# A nanobody against an opacity protein-like surface antigen

A tyrosine on one of the target's loops is the landmark of this site, with the nanobody's framework, CDR2 and CDR3 all gathered around it. The target is an opacity protein-like surface antigen from Dysgonomonas.

Target sequence: MKKGFLFIILISAITSNAFTQENKNSLQANVLYGSKIETVGFGLTFNLTGQKHEFSPSANFFLPKSGFKVTEINLDYHRLYGIKDRIKIFPIIGLALSNWNGDYVEDKTTKFGLNLGLGGRYNIDDRFHAGFQYKYSVMSNSGSQSAPMLTIGYKL

Starting nanobody: QVQLVESGGGLVQAGGSLKVSCAASGRTISNDPVAWFRQAPGKEREFVSGILPDDLTMYADSVKGRFTISRDNTKNTVSLQMDSLKPEDTAVYYCAAAEGLPPEVDPPKYWDYWGQGTQVTVSS

The predicted pose of the binder on its target:
Amino acid sequence: MKKGFLFIILISAITSNAFTQENKNSLQANVLYGSKIETVGFGLTFNLTGQKHEFSPSANFFLPKSGFKVTEINLDYHRLYGIKDRIKIFPIIGLALSNWNGDYVEDKTTKFGLNLGLGGRYNIDDRFHAGFQYKYSVMSNSGSQSAPMLTIGYKL
Amino acid sequence: QVQLVESGGGLVQAGGSLKVSCAASGRTISNDPVAWFRQAPGKEREFVSGILPDDLTMYADSVKGRFTISRDNTKNTVSLQMDSLKPEDTAVYYCAAAEGLPPEVDPPKYWDYWGQGTQVTVSS
């Protein structure tokens, strides 16, 4: 309870004011493809967006393939570069937890890893943005994979 | 032309151990999904164990903890170590391979190449 409360306070403090000027926080839907699991996934991202810096916790769920169900939780950092009026690009670095589970798997396996990637985002209007990311997750064991990702976000 | 050849079957008493092997020719299976299926008389072919790329291993509930699948890429083989054998394990054991990750592992229809089978008989 106390740890959850501190986390909520921290997120609230980050979102409150300093980062919300022209770069509003947003809730984002993800569609992605995992190269190792060879299937499509979907998920949600919260973008905590400042002027130059963005922190993006996410959760993604891949459709089952070959007896595995894969769930991924990420905490990514984006360094934002504006290259045109409505376009930002950003390198990505982050941390990942990936769980590979299935009916025939003897032991459930949670894997820890690092994310590296690049992304781009187009501000459609005051409410919406759309984007593309390409991330490679280096996992502590097996399961390292690349994941191209399409995004659509709603600005809060 | 891809060929899978099983070996190592035989007669063993209950509680005993046996190792079956699947050797591939005409194709390197080091990065292929490979599975063992078995078929007892009068029954349908059922999934036993599988090994996917990155050596992710899978086992049917009936054999978990007793069977161990492994891959030897230097010999282009996949083996199934069967310990604590029961009379219910009596069947023809088939090796199967697929060219890519199957949508599911347990339907035989998703496996592209099959061996001829090796008989495993477990006596009481």

Every structure and binding outcome here comes from computation rather than experiment. Numbering is sequential along each chain, not by an antibody scheme.

That tyrosine is target Y104. Nearby, the binder's CDR2 covers target F68 and W100 and reaches K36, while CDR3 lies against target I37, E38, K65 and S66.

## Step 1: P102→R and D106→N

Set against the starting design, the variant with P102→R and D106→N is predicted to bind far worse. In CDR3, the P102 backbone hydrogen-bonds to target S66, and D106 to target Y104. The variant cannot be placed reliably, so either the lost proline rigidity or the altered charge could be responsible. Neither mutation is kept.

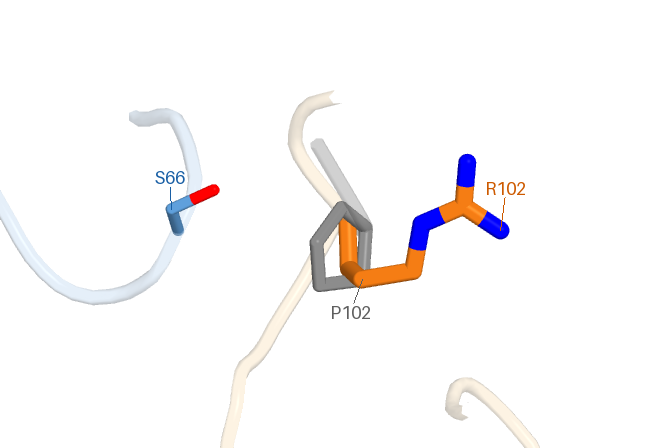
Binder P102→R beside target S66, with the old side chain gray, the new one orange and the target's residues blue. In every panel, a dashed line is a polar contact in that particular model; the text counts only contacts that most of the models share.

## Step 2: L101→P

Next comes L101→P, and predicted binding deteriorates sharply. This CDR3 leucine rests on target I37, E38 and K65, whereas the proline variant finds no convincing pose. Proline probably both shortens the reach and constrains the backbone. Leucine stays.

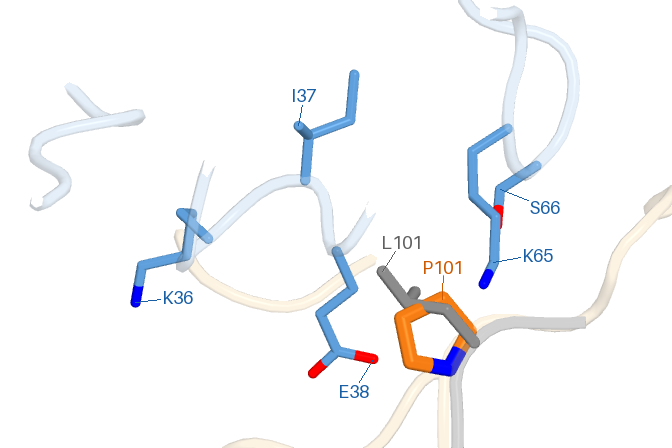
Binder L101→P among target K36, I37, E38, K65 and S66.

## Step 3: D106→P

The D106→P mutation badly hurts modelled binding. The CDR3 aspartate lies against target Y104 and hydrogen-bonds to it. A proline side chain cannot make that bond and may bend the loop, though there is no dependable pose to check. Aspartate is retained.

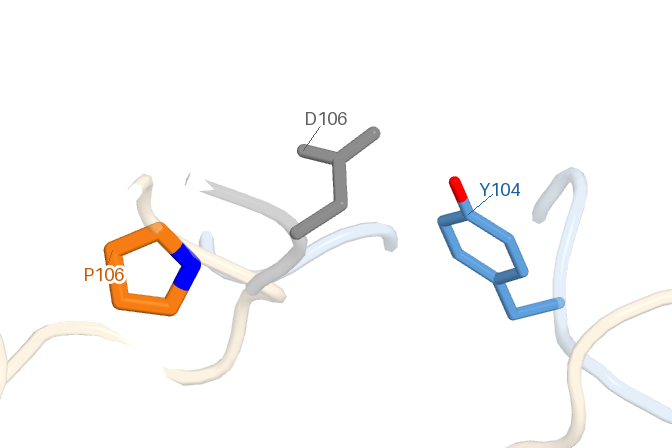
Binder D106→P near target Y104, with the variant laid onto the earlier design's pose.

## Step 4: L56→M and M58→L

With L56→M and M58→L, binding is expected to improve. In CDR2, M56 keeps the leucine's contacts with target F68 and W100 and adds K36 and S142, plausibly because it is longer and more flexible. Binder L58 still meets target F68 and Y104 but trades target G67 for V105, and framework K64 picks up target E106. The credit cannot be divided here, and the pair becomes the best design so far.

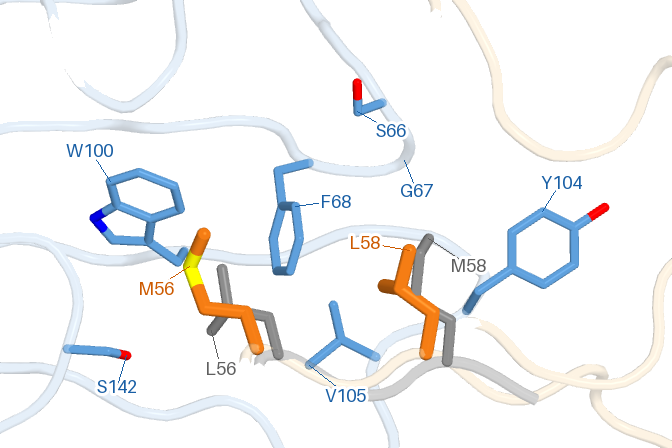
Binder L56→M and M58→L with target G67, F68, W100, Y104, V105 and S142.

## Step 5: P53→V and E99→D

Where P53→V and E99→D are made, predicted affinity climbs. The CDR2 proline has no lasting contact, but valine leans on target K36, perhaps on the hydrocarbon part of the lysine. Position 99 in CDR3 makes no stable contact with either side chain. Valine offers the visible explanation, although an indirect effect of aspartate remains possible. Both carry forward.

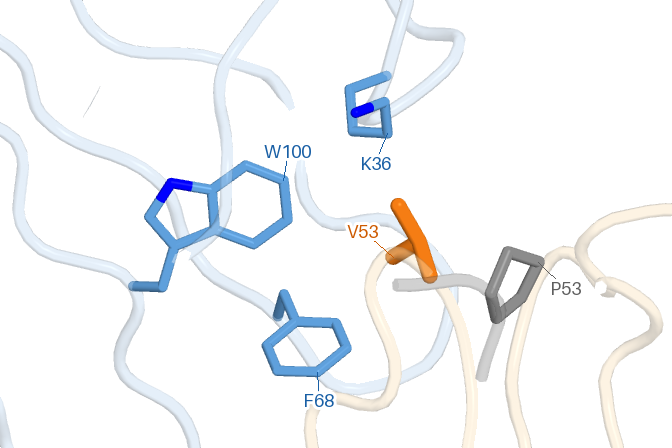
Binder P53→V with target K36, F68 and W100.

## Step 6: L58→V and P102→Y

Compared with the best design so far, the variant with L58→V and P102→Y is computed to bind far worse. Binder L58 touches target F68, Y104 and V105, while the P102 backbone bonds to target S66. No trustworthy pose emerges afterwards. Valine may be too short, or tyrosine may unsettle CDR3, and both are dropped.

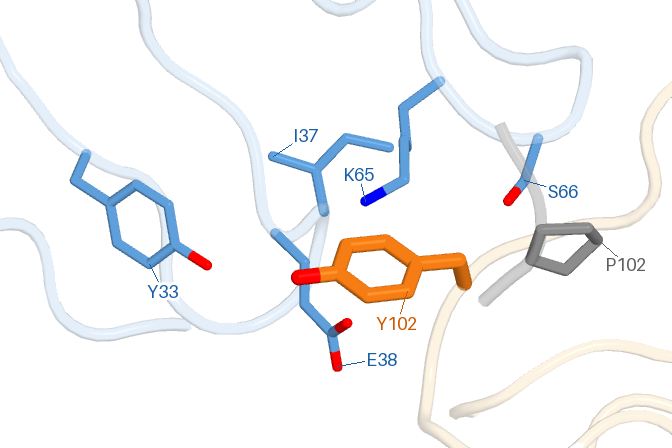
Binder P102→Y, laid onto the earlier design's pose, near target Y33, I37, E38, K65 and S66.

## Step 7: P103→E and E104→Q

For P103→E with E104→Q, modelled binding deteriorates. In CDR3, E103 preserves the backbone hydrogen bond to target S66 and adds contact with target K65, while position 104 only grazes S66 either way. The contacts do not explain the loss, though a loop without this proline may be floppier. The pair is discarded.

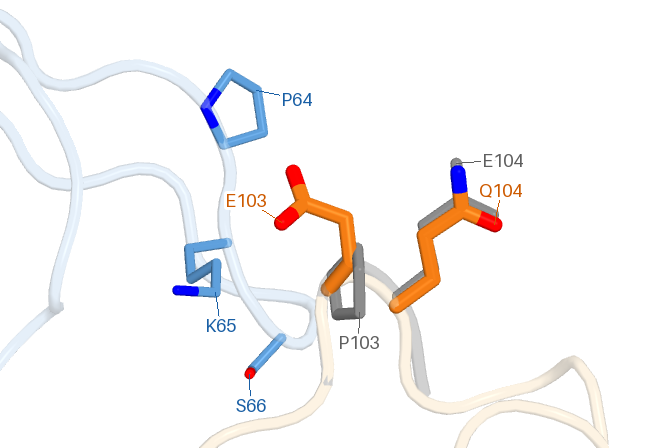
Binder P103→E and E104→Q beside target P64, K65 and S66.

## Step 8: Y59→F

The Y59→F mutation is about neutral for predicted binding. Either CDR2 residue rests against target E106 and pairs its backbone with that of target Y104, so the hydroxyl appears dispensable. With no clear gain, tyrosine stays.

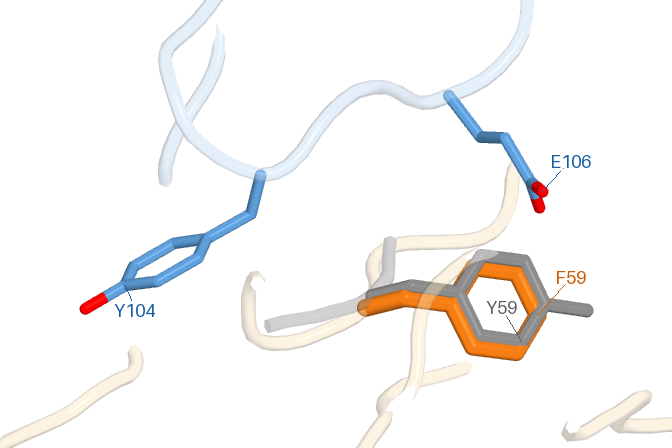
Binder Y59→F with target Y104 and E106.

## Step 9: M56→L and E104→D

With M56→L and E104→D, binding is expected to deteriorate greatly. Leucine holds target F68 and W100 but loses S142, and CDR3 position 104 still only brushes target S66. Binder L58 also leaves target F68, and the binder's G65 backbone loses its hydrogen bond to target E106. I suspect the shorter reach at 56, but this pair cannot establish it. Neither is kept.

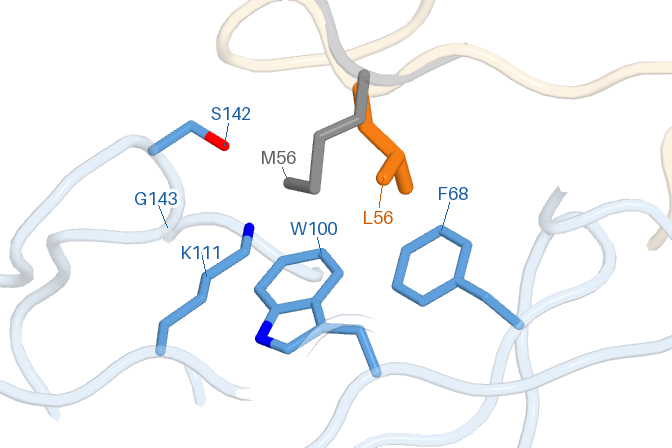
Binder M56→L among target F68, W100, K111, S142 and G143.

## Step 10: L58→M

When L58→M restores the starting residue, computed affinity climbs. Methionine retains target F68, Y104 and V105 and adds G67. Its CDR2 neighbour T57 gains hydrogen bonding to target E106, including a backbone pairing, and binder L101 gains target K65. In exchange, binder K64 leaves target Y104 and binder G65 loses its bond to E106. The unbranched chain seems to let CDR2 settle better along this loop, and the variant becomes the best design so far.

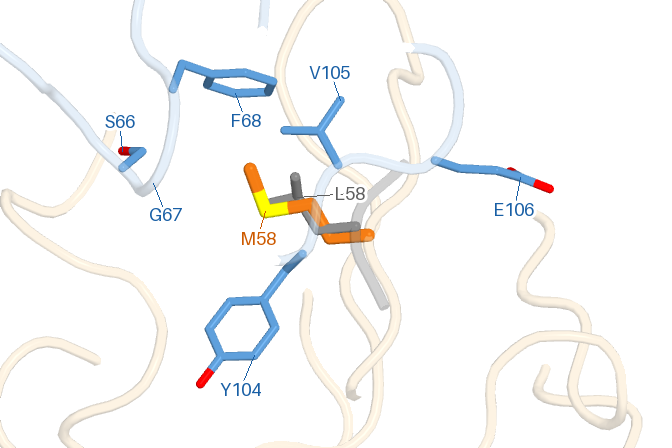
Binder L58→M with target S66, G67, F68, Y104, V105 and E106.

## Step 11: T57→S and L101→I

Weighed against that design, the variant with T57→S and L101→I is predicted to bind far worse. Serine loses the threonine's hydrogen bonds to target E106, and isoleucine keeps target I37, E38 and K65 but not S66. Binder L52, M56 and M58 also shed contacts, although V53 and K64 gain some. Either conservative mutation could be shifting the fit, and both are rejected.

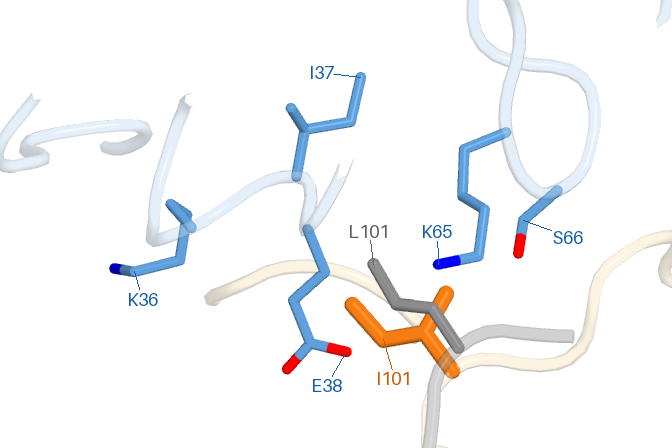
Binder L101→I among target K36, I37, E38, K65 and S66.

## Step 12: V105→F

Next is the binder's V105→F, and modelled binding deteriorates steeply. This CDR3 valine sits on target S66 and Y104, and phenylalanine adds G67. However, binder D106 loses its hold on target Y104, and framework K64 its hydrogen bond to the target D103 backbone. The ring probably crowds the space around the tyrosine, so valine stays.

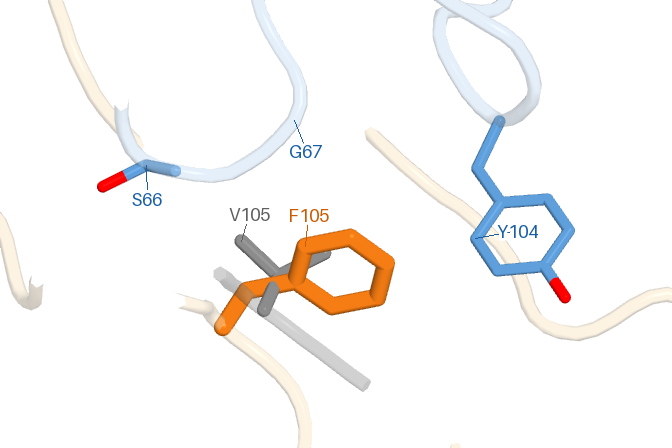
Binder V105→F with target S66, G67 and Y104.

## Step 13: M56→L

On its own, M56→L severely hurts predicted binding. Methionine spans target F68, W100 and S142, whereas leucine meets only F68, and binder L101 loses target S66. This isolates position 56 and suggests that methionine's reach also mattered in steps 4 and 9. Methionine is retained.

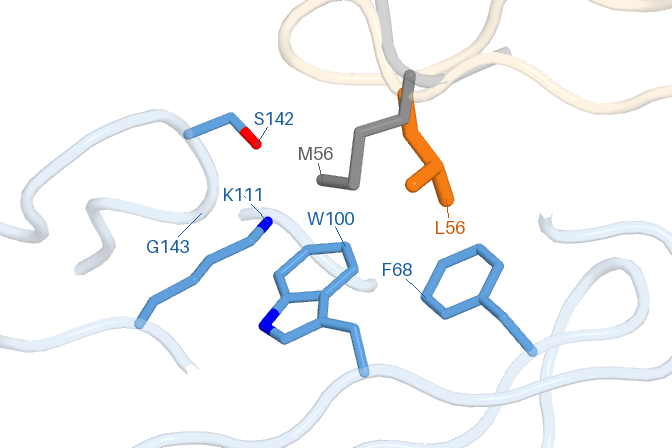
Binder M56→L beside target F68, W100, K111, S142 and G143.

## Step 14: L101→F

For the L101→F variant, binding is expected to be far weaker. Leucine fits against target I37, E38, K65 and S66, but phenylalanine keeps only E38, as though the flat ring cannot seat there. Binder V53 gains target F68 and binder K64 gains target Y104, apparently without compensating. The mutation is dropped.

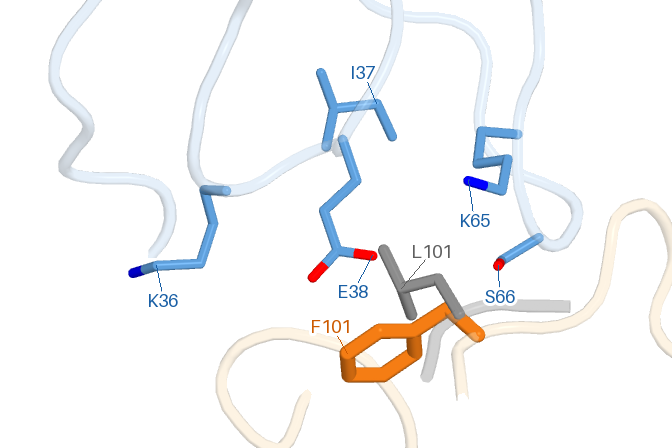
Binder L101→F with target K36, I37, E38, K65 and S66.

## Step 15: D54→H and E104→T

Where D54→H and E104→T are made, computed affinity falls a long way. In CDR2, D54 forms a salt bridge with target K36 and a hydrogen bond to the G143 backbone. Histidine stays in contact and bonds through its backbone to target S142, but supplies neither interaction, and binder T57 loses its bonds to target E106. Binder position 104 remains marginal. The missing charge at 54 is a likely cause, though not isolated, and neither mutation survives.

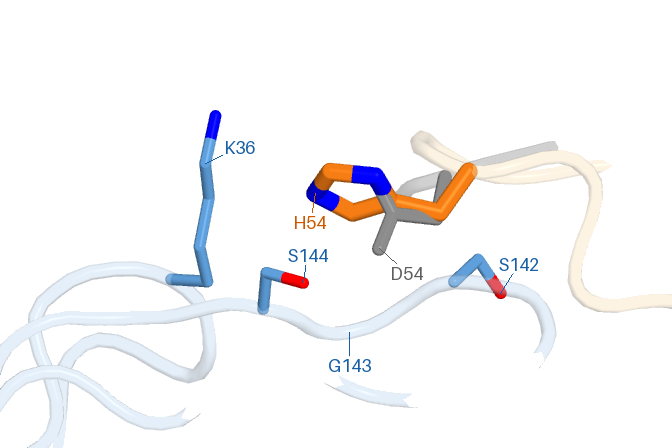
Binder D54→H with target K36, S142, G143 and S144.

## Step 16: Y59→P and P102→V

Against the best design so far, the variant with Y59→P and P102→V is predicted to bind far worse. The original residues pair their backbones with target Y104 and S66 respectively, and the variant has no credible placement. Proline at 59 removes an amide hydrogen that pairing may need, while valine at 102 may loosen CDR3. Both are set aside.

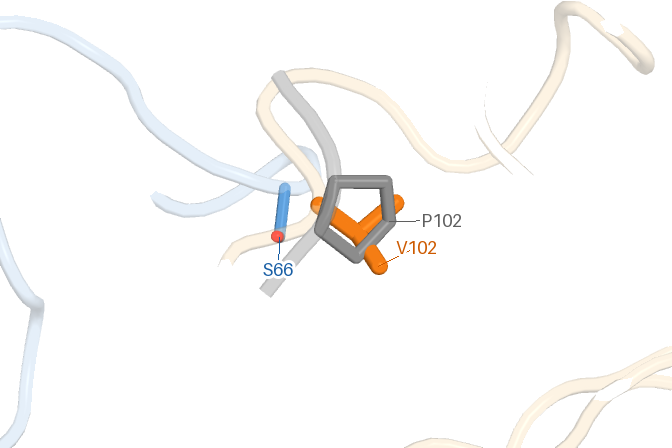
Binder P102→V near target S66, with the variant laid onto the earlier design's pose.

## Step 17: L101→G

With L101→G, modelled binding deteriorates drastically. Glycine has no side chain to offer target I37, E38, K65 and S66, and the pose becomes uncertain. Taken with proline, isoleucine and phenylalanine, this suggests that both the size and shape of leucine matter. It stays.

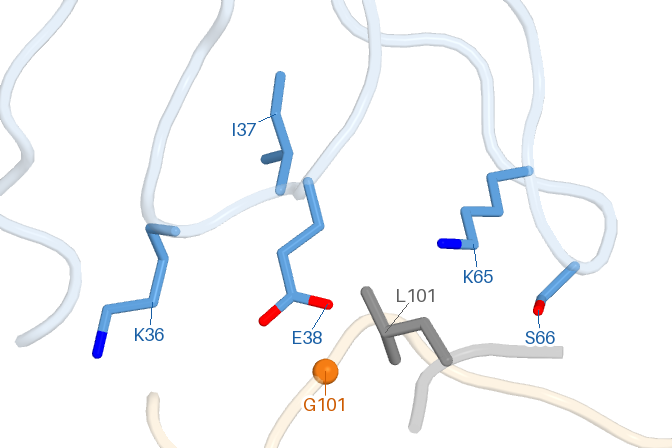
Binder L101→G among target K36, I37, E38, K65 and S66.

## Step 18: T57→H and G100→K

Together, T57→H and G100→K greatly hurt predicted binding. Histidine loses the hydrogen bonds to target E106 and merely skims that loop, while CDR3 position 100 hardly meets target E38 before or after. Nearby packing rearranges too, with binder M56 losing target S142 and M58 losing target F68 and V105. A displaced CDR2 is plausible, but the loss of glycine's flexibility could contribute. Neither is adopted.

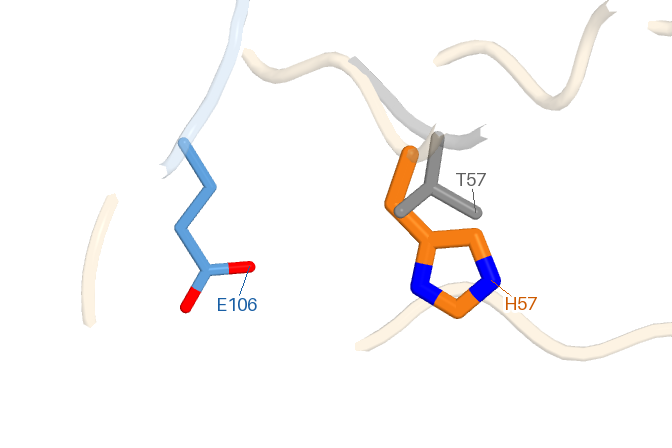
Binder T57→H beside target E106.

## What this target wants from a binder

The best design overall is the one from step 10, which carries P53→V, L56→M and E99→D. It is predicted to bind far better than the start, with a confidently modelled interface.

Final nanobody: QVQLVESGGGLVQAGGSLKVSCAASGRTISNDPVAWFRQAPGKEREFVSGILVDDMTMYADSVKGRFTISRDNTKNTVSLQMDSLKPEDTAVYYCAAADGLPPEVDPPKYWDYWGQGTQVTVSS

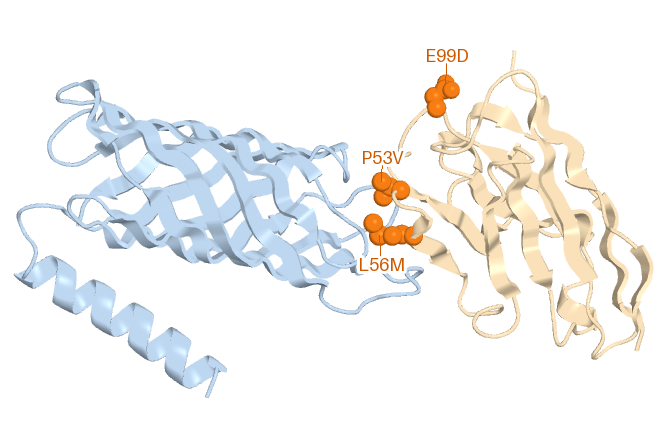
The whole final complex, with the target pale blue, the binder pale orange and the side chains that differ from the start as orange spheres.

In CDR2, the predictions favor long, flexible hydrophobic side chains over the target's aromatics: methionine at 56 across target F68, W100 and S142, and methionine at 58 across target F68 and Y104. Leucine does less well at both. Around them, they favor V53 and an acidic D54 at target K36, and T57 at target E106, although these were only changed alongside other mutations. Binder position 59 takes tyrosine or phenylalanine, with its backbone paired to target Y104.

In CDR3, they favor leucine at 101, the prolines at 102 and 103 whose backbones meet target S66, and a compact V105 with a hydrogen-bonding D106 against target Y104. The evidence for the prolines also comes from paired mutations, and the separate effects of binder positions 99, 100 and 104 remain unknown.

The predictions argue against aromatic bulk at binder 101 or 105, new prolines at contact positions, and giving up the polar links to target K36, Y104 and E106. An added contact can come with a net predicted loss, so each mutation is best judged together with what happens to its neighbours.